Designing a helical minibinder against a bacterial HEPN domain

The site on this bacterial HEPN domain-containing protein posed a problem of mixed chemistry. Its helices presented hydrophobic side chains among lysines, arginines and carboxylates, so a binder had to cover nonpolar surface without stranding charges away from water.

Target sequence: MLKHAKSWLTNLDRASDDRKEHSVRAVRNVIIASRETAVYMRSMKDTGNQSHETEAHLSILWTELSFALQDIGITKLAKRCQIKGMHWANPNHYDEDFLQKADVGLERMEKLANEILVQINR

Starting minibinder, 65 residues: SDEEFDKRMDKFEKAFDKLEKKYEKAKEKGKLSPKFLKKAIKVFEGYLNIEAGEDFDFEEVDEDD

Predicted structure:
């Protein structure tokens, strides 16, 4: 029995409507977290100022998402969220190549994920 | 220049446009298939890979065979 990406995809095919909703909601929450991160990075680049409070929030946000994704078996995405949580706990050499273009894509993804959730719940 | 990032984002945008078209067809039928949901989640995961500075093979999204 597979417990990573393949197992997760197979389980989604057999999952109840509740489990499908949880999976899409968890991914949407990751997209929202990505958007919050992009907003902070743009603010930091524009102002030159760090906010330790915001970085602590981002660290906790990504870490909690990692646990939620692990619980429903989205293991690769959970691992990436874990790495982002560790990064924001200690962001010594932050790479800023994630820019304005990404923000537009995130908004479209969030809208689509929200629409998918509405359709699942009908 | 962030030419490599722009190239990865172009691939993402094409995959996302395709996903949106599939969503609209599924919405007209009134039901989202598990296959569509898997594709949606893969496209979202691919974006997060690009965000982390990694590439992603968006052609895997359409591998259902």
């Amino acid at each position: 029995m597979l417990k990573h990406a393949k197992s997760w995809l197979t389980n989604l095919d057999r999952a109840s409507d509740d489990r499908k909703e949880h999976s899409v909601r968890a991914v949407r929450n990751v997209i929202i977290a990505s958007r919050e991160t992009a907003v902070y990075m743009r603010s930091m680049k524009d102002t030159g100022n760090q906010s330790h409070e915001t970085e602590a929030h981002l660290s906790i946000l990504w870490t909690e998402l990692s646990f939620a994704l692990q619980d429903i078996g989205i293991t690769k995405l959970a691992k990436r969220c874990q790495i982002k949580g560790m990064h924001w706990a200690n962001p010594n050499h932050y790479d800023e190549d994630f820019l304005q273009k990404a923000d537009v894509g995130l908004e479209r993804m969030e809208k689509l994920a929200n629409e998918i959730l509405v359709q699942i719940n009908r | 220049s962030d030419e490599e990032f722009d190239k990865r984002m172009d691939k993402f945008e094409k995959a996302f446009d395709k996903l949106e078209k599939k969503y609209e067809k599924a919405k007209e039928k009134g039901k989202l298939s598990p296959k569509f949901l898997k594709k949606a989640i893969k496209v979202f995961e691919g974006y997060l890979n690009i965000e982390a500075g990694e590439d992603f093979d968006f052609e895997e999204v359409d591998e259902d065979d």

All structures and outcomes here were predicted by modelling, and none was checked by experiment.

In the starting model, binder helix 1 lay along target Arg108, Met109 and Leu112, and a loop passed target Gln119. Binder helix 2 covered target Val30 and Leu77 and reached target Arg80 and Lys84. Every substitution below was made in the binder, and each mutant was built on the running best and compared with it.

1. The combination p.Glu20Trp, p.Phe36Asp and p.Lys38Leu was disfavored by the calculation. Glu20 in helix 1 had formed a salt bridge with target Arg108, while in helix 2 Phe36 had covered target Ile116 and Lys38 had paired with target Asp13. The mutant could not be placed reliably. Lost ion pairs or a carboxylate beside nonpolar surface could each have contributed.

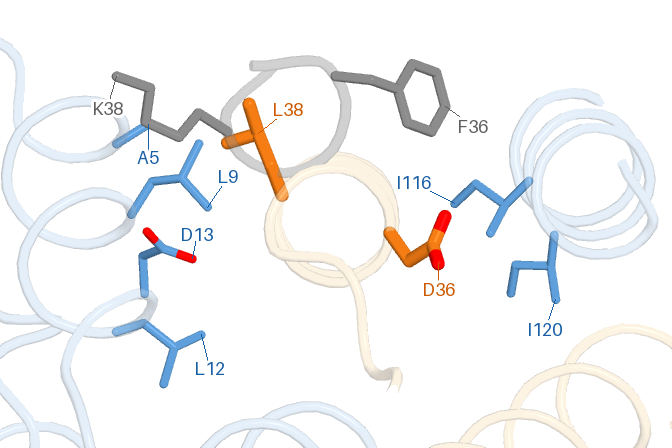
The substitutions p.Lys38Leu and p.Phe36Asp near target Leu9, Asp13 and Ile116, with old side chains gray, new ones orange and target residues blue. Only one of the repeated predictions is pictured each time, with dashes for its possible hydrogen bonds; the text goes by what most predictions agree on, which may be fewer bonds.

2. In the loop, p.Leu32His was predicted to be deleterious. Leucine had rested against target Ile116 and Gln119. The more polar imidazole perhaps suited that spot less well, although no dependable model of the complex emerged to show it.

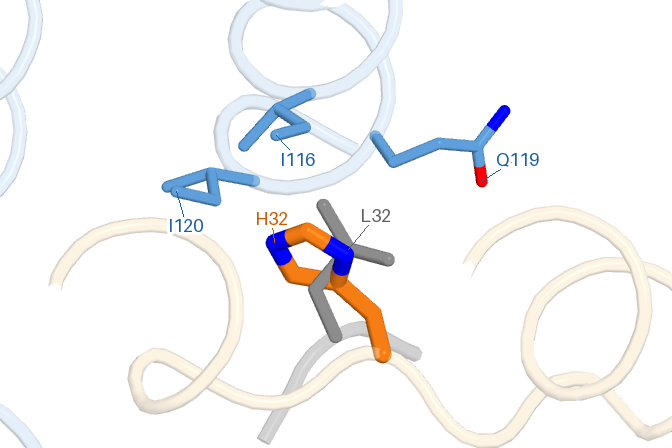
The p.Leu32His site beside target Ile116, Gln119 and Ile120.

3. A mutant carrying p.Lys38Leu, p.Leu48Pro and p.Ala52Thr, all in helix 2, scored far below the starting design. Lys38 had paired with target Asp13, Leu48 had contacted target Val30 and Leu77, and Ala52 had grazed target Arg80. The new binding mode was uncertain. Proline disrupts helical hydrogen bonding and was a natural suspect, but it was not tested alone.

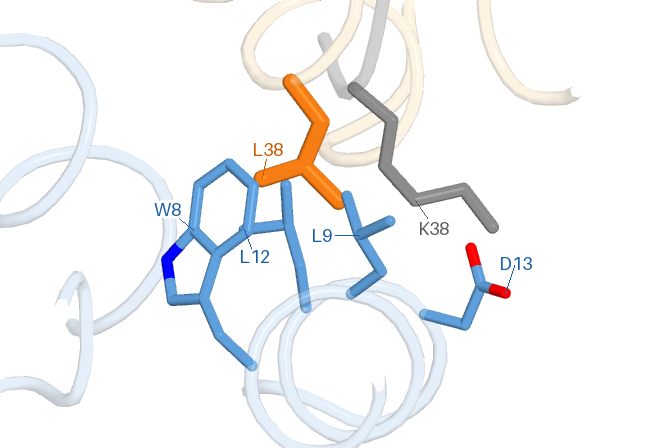
The p.Lys38Leu site near target Leu9, Leu12 and Asp13, with the mutant overlaid on the earlier pose.

4. With p.Tyr23Ile in helix 1, predicted affinity increased greatly, and this mutant became the running best. Tyrosine had touched target Leu112, Glu115, Ile116 and Gln119 and hydrogen-bonded to Glu115, whereas isoleucine touched only Glu115. The binder shifted: its Glu13 gained a salt bridge with target Arg108, and its Phe12 moved from target Met109 to Arg108. Since local contact shrank, the benefit probably came from the smaller side chain allowing a different seating of the whole binder.

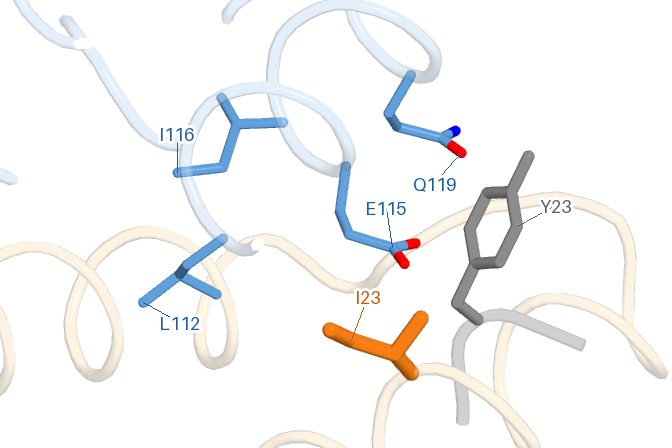
The p.Tyr23Ile site with target Leu112, Glu115, Ile116 and Gln119.

5. The helix 2 substitution p.Tyr47Phe was strongly disfavored. In the running best, Tyr47 lay against target Gly105, Leu106 and Met109 and hydrogen-bonded to the backbone of target Ala102. Phenylalanine lacked only the hydroxyl, yet gave no reliable pose, suggesting that this hydrogen bond anchored the helix.

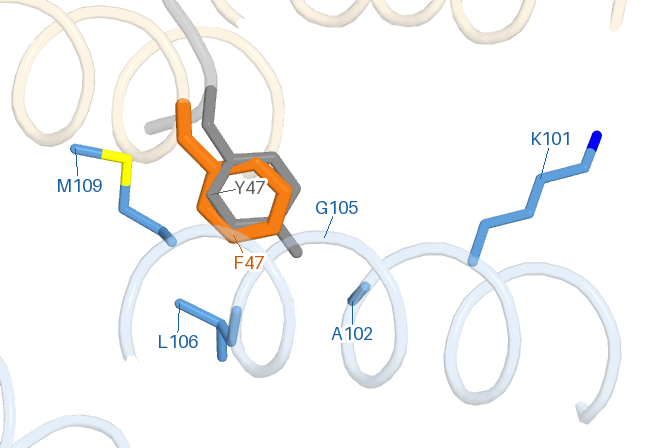
The p.Tyr47Phe site among target Ala102, Gly105, Leu106 and Met109.

6. Together, p.Ile41Val, p.Glu45Phe and p.Tyr47Phe were expected to hurt badly. Along helix 2, Ile41 had contacted target Leu9 and Ile74, and Glu45 had leaned on target Leu77. No convincing complex was found. Removing the Tyr47 hydroxyl had already been costly alone, so little could be learned about the other substitutions.

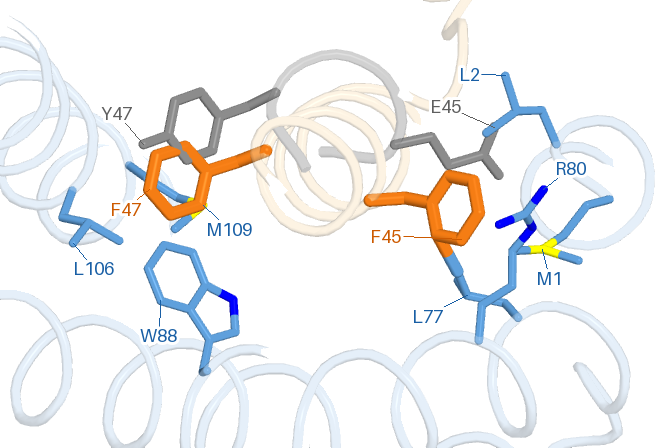
The p.Tyr47Phe and p.Glu45Phe sites near target Leu77, Leu106 and Met109.

7. Predicted affinity decreased sharply with p.Ile23Tyr, p.Lys31Asn and p.Lys38Leu. Ile23 had touched target Glu115, loop residue Lys31 had paired with target Asp13, and Lys38 had contacted target Thr10. The new contacts could not be assigned, but undoing the favorable change at position 23 may have been enough to explain the decline.

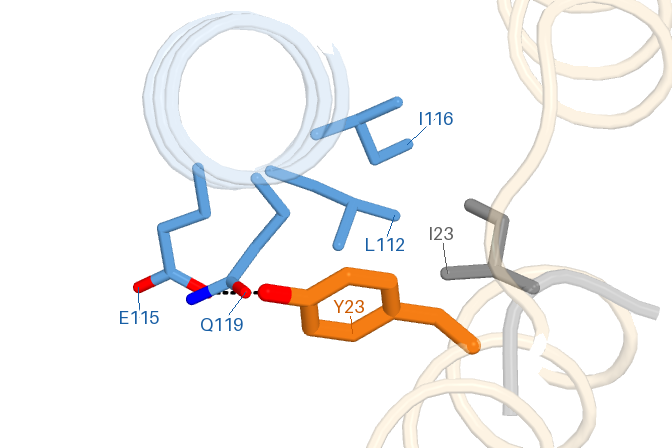
The p.Ile23Tyr site facing target Leu112, Glu115, Ile116 and Gln119.

8. Late in helix 2, p.Ala52Val was predicted to be highly deleterious. Alanine had only brushed target Arg80, and the mutant had no trustworthy pose, so contacts did not explain the result. Valine's β-branching may have crowded the site or weakened the helix.

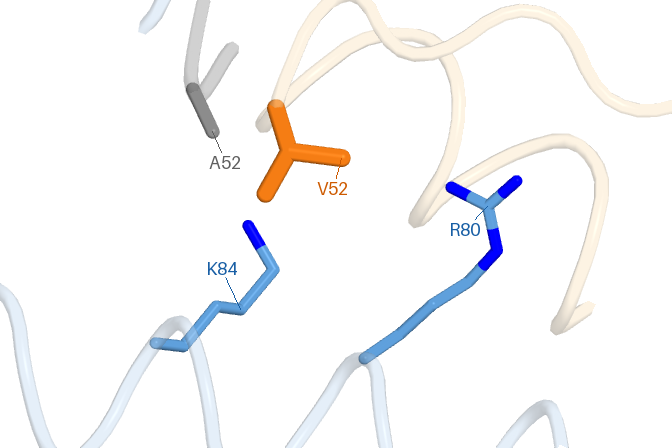
The p.Ala52Val site beside target Arg80 and Lys84.

9. The aromatic set p.Phe12Trp, p.Glu20Trp and p.Phe36Tyr scored far below the running best. Trp12 kept phenylalanine's contacts with target Gly105 and Arg108. Trp20 spread over target Lys111, Leu112 and Glu115 but gave up glutamate's salt bridge to Lys111. Tyr36 lost even the glancing contact that phenylalanine had made with target Leu112 and Ile116. The added aromatic surface apparently failed to repay these losses.

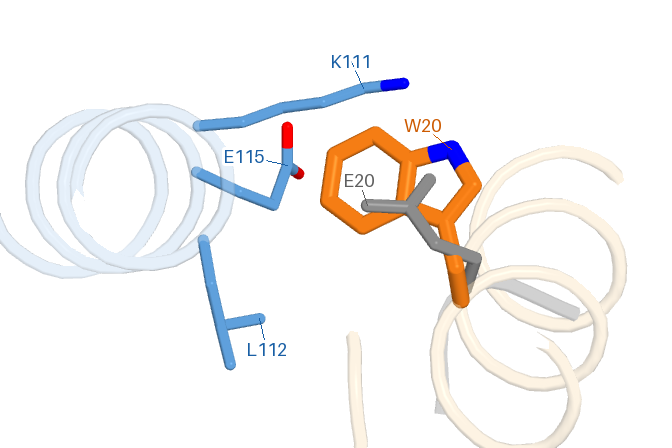
The p.Glu20Trp site with target Lys111, Leu112 and Glu115.

10. The loop substitution p.Leu32Val was predicted to be neutral and was not carried forward. Valine preserved the contact with target Gln119, suggesting that a shorter aliphatic side chain sufficed. Binder Lys31 lost its salt bridge to target Asp13, and binder Ile41 left target Leu9, with no evident net cost.

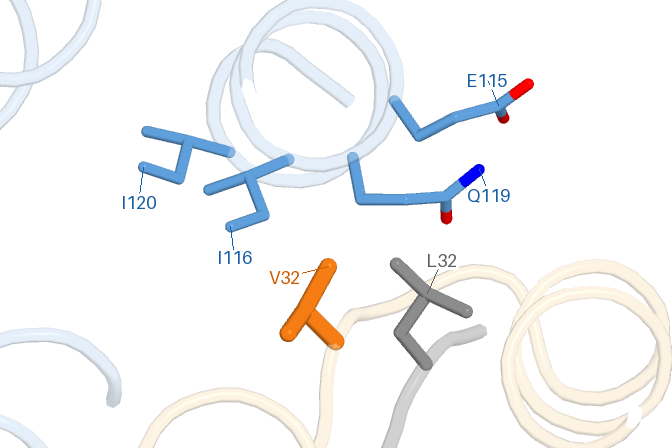
The p.Leu32Val site near target Ile116 and Gln119.

11. Early in helix 1, p.Phe5Asn was heavily disfavored by the calculation. The ring had lain against target Phe98 and Lys101. A small polar amide probably could not replace that nonpolar surface, and the binder's position became uncertain.

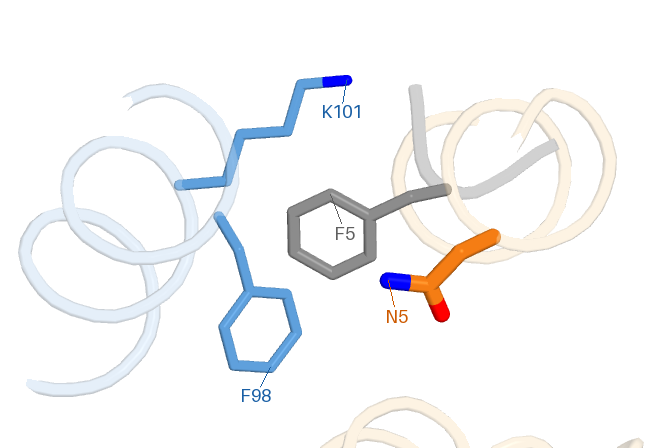
The p.Phe5Asn site beside target Phe98 and Lys101.

12. Combining p.Glu45Asp, p.Tyr47Gln and p.Glu51Met in helix 2 greatly decreased predicted affinity. Glu45 had touched target Leu77, and Glu51 had paired with target Lys84 while contacting target Phe98. No reliable arrangement emerged. Methionine could not keep the salt bridge, and glutamine offered hydrogen bonding without tyrosine's ring or reach, so several causes were plausible.

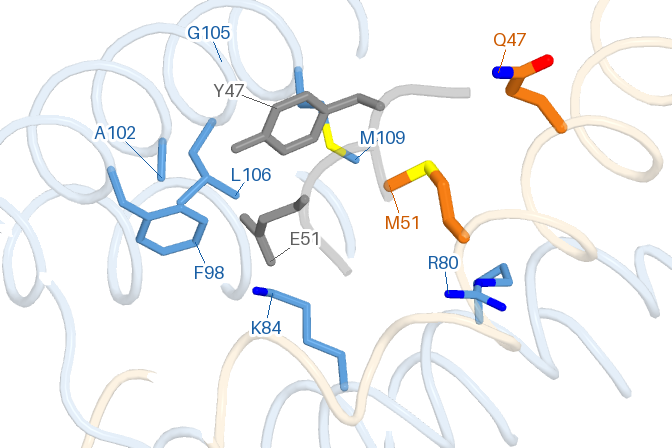
The p.Tyr47Gln and p.Glu51Met sites near target Lys84, Phe98 and Ala102, with the mutant overlaid on the earlier pose.

13. In helix 1, p.Phe16Glu, p.Glu20Trp and p.Lys27Arg were together expected to hurt severely. Phe16 had rested on target Arg108, Glu20 had paired with target Lys111, and Lys27 had skimmed target Glu115. Glu16 might in principle have paired with Arg108, but no credible pose supported that exchange of packing for charge.

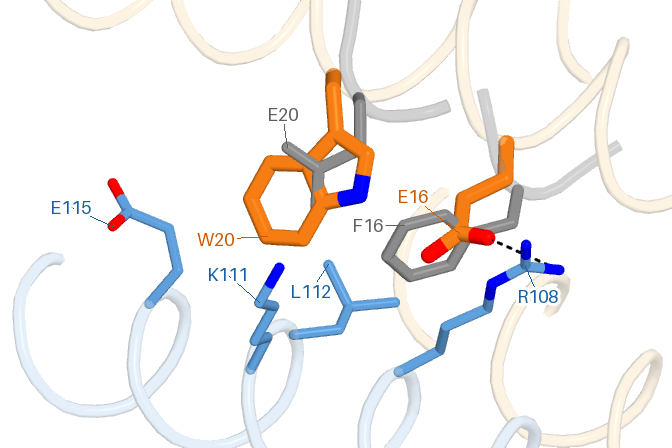
The p.Phe16Glu and p.Glu20Trp sites along target Arg108, Lys111, Leu112 and Glu115.

14. The calculation strongly disfavored p.Leu37Tyr with p.Phe44Met and p.Leu48Trp, all in helix 2. Tyr37 kept target Ile116 but traded target Thr10 for Leu12. Met44 retained target Leu77, Met109, Leu112 and Ala113 while losing Val30 and Ile116. Trp48 added target Leu77 and Cys81 to leucine's contacts. Poorer filling at position 44 or crowding by the larger rings may have outweighed the gains.

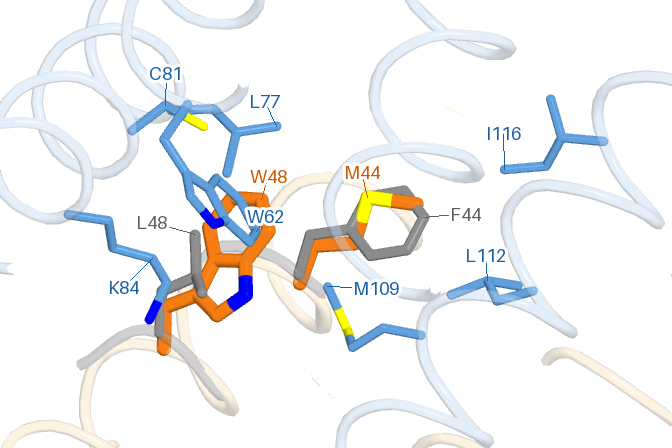
The p.Leu48Trp and p.Phe44Met sites among target Trp62, Leu77, Cys81 and Met109.

15. The combination p.Asp6Trp, p.Lys31Asn and p.Leu32Tyr was predicted to be beneficial and became the running best. In helix 1, Asp6 had paired with target Lys101 but sat near the like charge of target Asp97. Trp6 only grazed the target, and binder Asp2 took over the salt bridge. In the loop, Asn31 gave up the pairing with target Asp13, while Tyr32 kept target Gln119 and reached Arg122. Reduced repulsion and broader loop packing were both plausible causes, but neither was isolated.

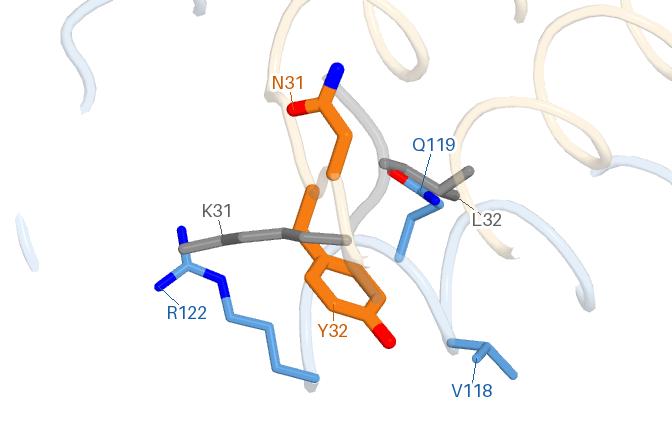
The p.Leu32Tyr and p.Lys31Asn sites near target Gln119 and Arg122, with the old binder overlaid on the new pose.

16. A mutant with p.Met9Glu, p.Glu13Met and p.Glu54Arg scored far below the new running best. In helix 1, Met9 had covered target Val104 and Glu13 had paired with target Arg108; loop residue Glu54 had paired with target Arg80. The pose was unresolved, but each change plausibly spoiled a match, by charging a nonpolar contact, neutralizing an acid or setting arginine against arginine.

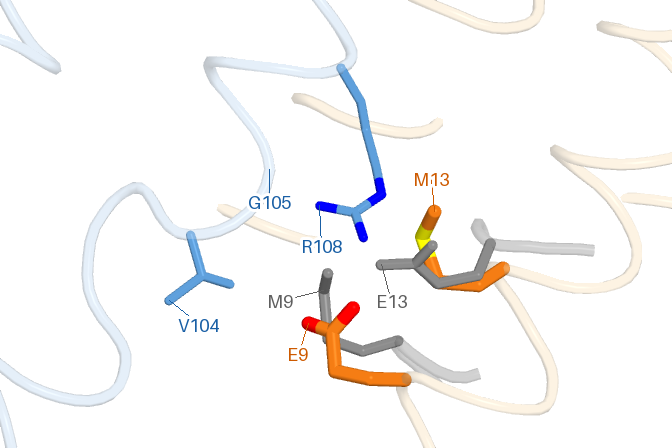
The p.Glu13Met and p.Met9Glu sites near target Val104 and Arg108, with the mutant overlaid on the earlier pose.

17. With p.Tyr32Leu, p.Ile41Ala and p.Glu51Gln, predicted affinity decreased steeply. Leu32 made a backbone hydrogen bond with target Gln119 but no longer reached Arg122, and Ala41 touched target Leu9 instead of Ile74. Gln51 replaced the salt bridge to target Lys84 with a hydrogen bond. The binder shifted, drawing its Phe16 and Leu19 off target Leu112, and the new contacts apparently did not compensate.

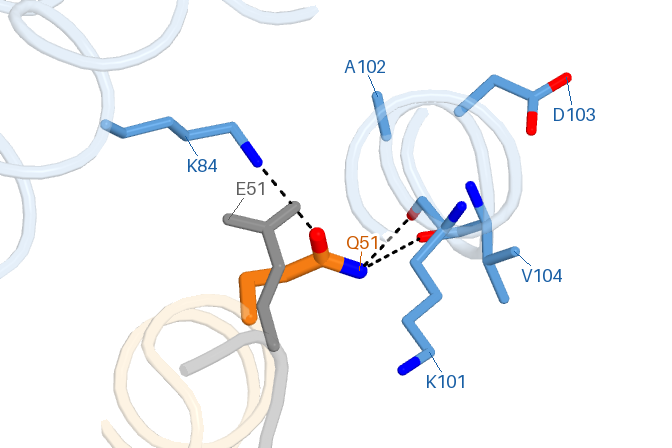
The p.Glu51Gln site with target Lys84, Lys101, Asp103 and Val104.

18. The set p.Phe12Glu, p.Ala40Thr and p.Glu54Asp was predicted to be strongly deleterious. Phe12 had lain against target Arg108, Ala40 in helix 2 had nestled against target Leu112 and Ile116, and Glu54 had paired with target Arg80. Without a dependable pose, a lost ring, a bulkier polar group and a shortened acid all remained possible explanations.

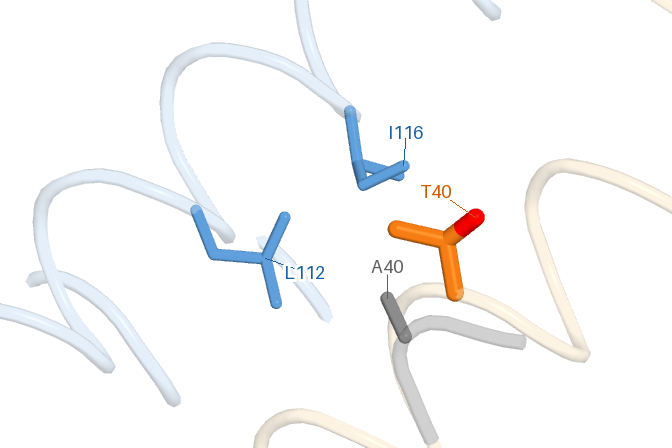
The p.Ala40Thr site beside target Leu112 and Ile116, with the mutant overlaid on the earlier pose.

The best design overall was mutant 15, which carried p.Asp6Trp, p.Tyr23Ile, p.Lys31Asn and p.Leu32Tyr. It scored far above the start, and its interface was modelled with confidence.

Final sequence: SDEEFWKRMDKFEKAFDKLEKKIEKAKEKGNYSPKFLKKAIKVFEGYLNIEAGEDFDFEEVDEDD

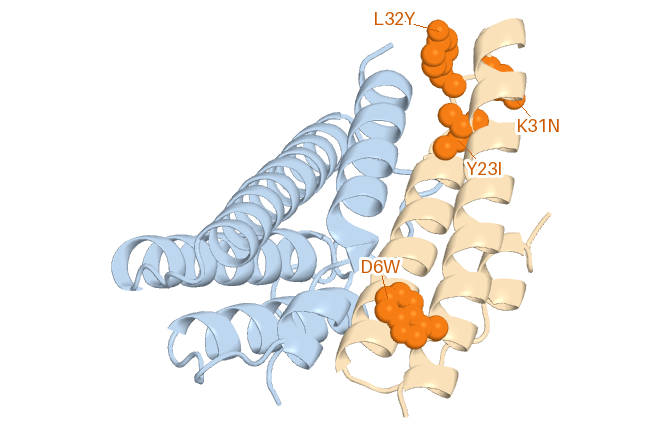
The final complex, with the target pale blue, the binder pale orange and side chains that differ from the start as orange spheres.

The predictions favored a binder with a nonpolar center: Phe44 against target Val30, Leu77, Met109, Leu112 and Ala113, with Phe16, Leu19, Leu37 and a small Ala40 along target Leu112 and Ile116. Single substitutions gave the clearest guidance. They favored tyrosine at binder position 47, where the hydroxyl reached the target backbone, along with phenylalanine over asparagine at 5, isoleucine over tyrosine at 23 and alanine over valine at 52. Position 32 accepted leucine or valine, and tyrosine within a favorable combination, whereas histidine was disfavored.

Around that center, the favored design set binder Asp2, Glu13, Glu20, Glu51 and Glu54 against target Lys101, Arg108, Lys111, Lys84 and Arg80, respectively, although none of these pairs was tested alone. On the weaker evidence of combined substitutions, the predictions argued against breaking those pairs, replacing contacting rings with acids, putting proline in helix 2, or enlarging side chains merely to touch more of the target.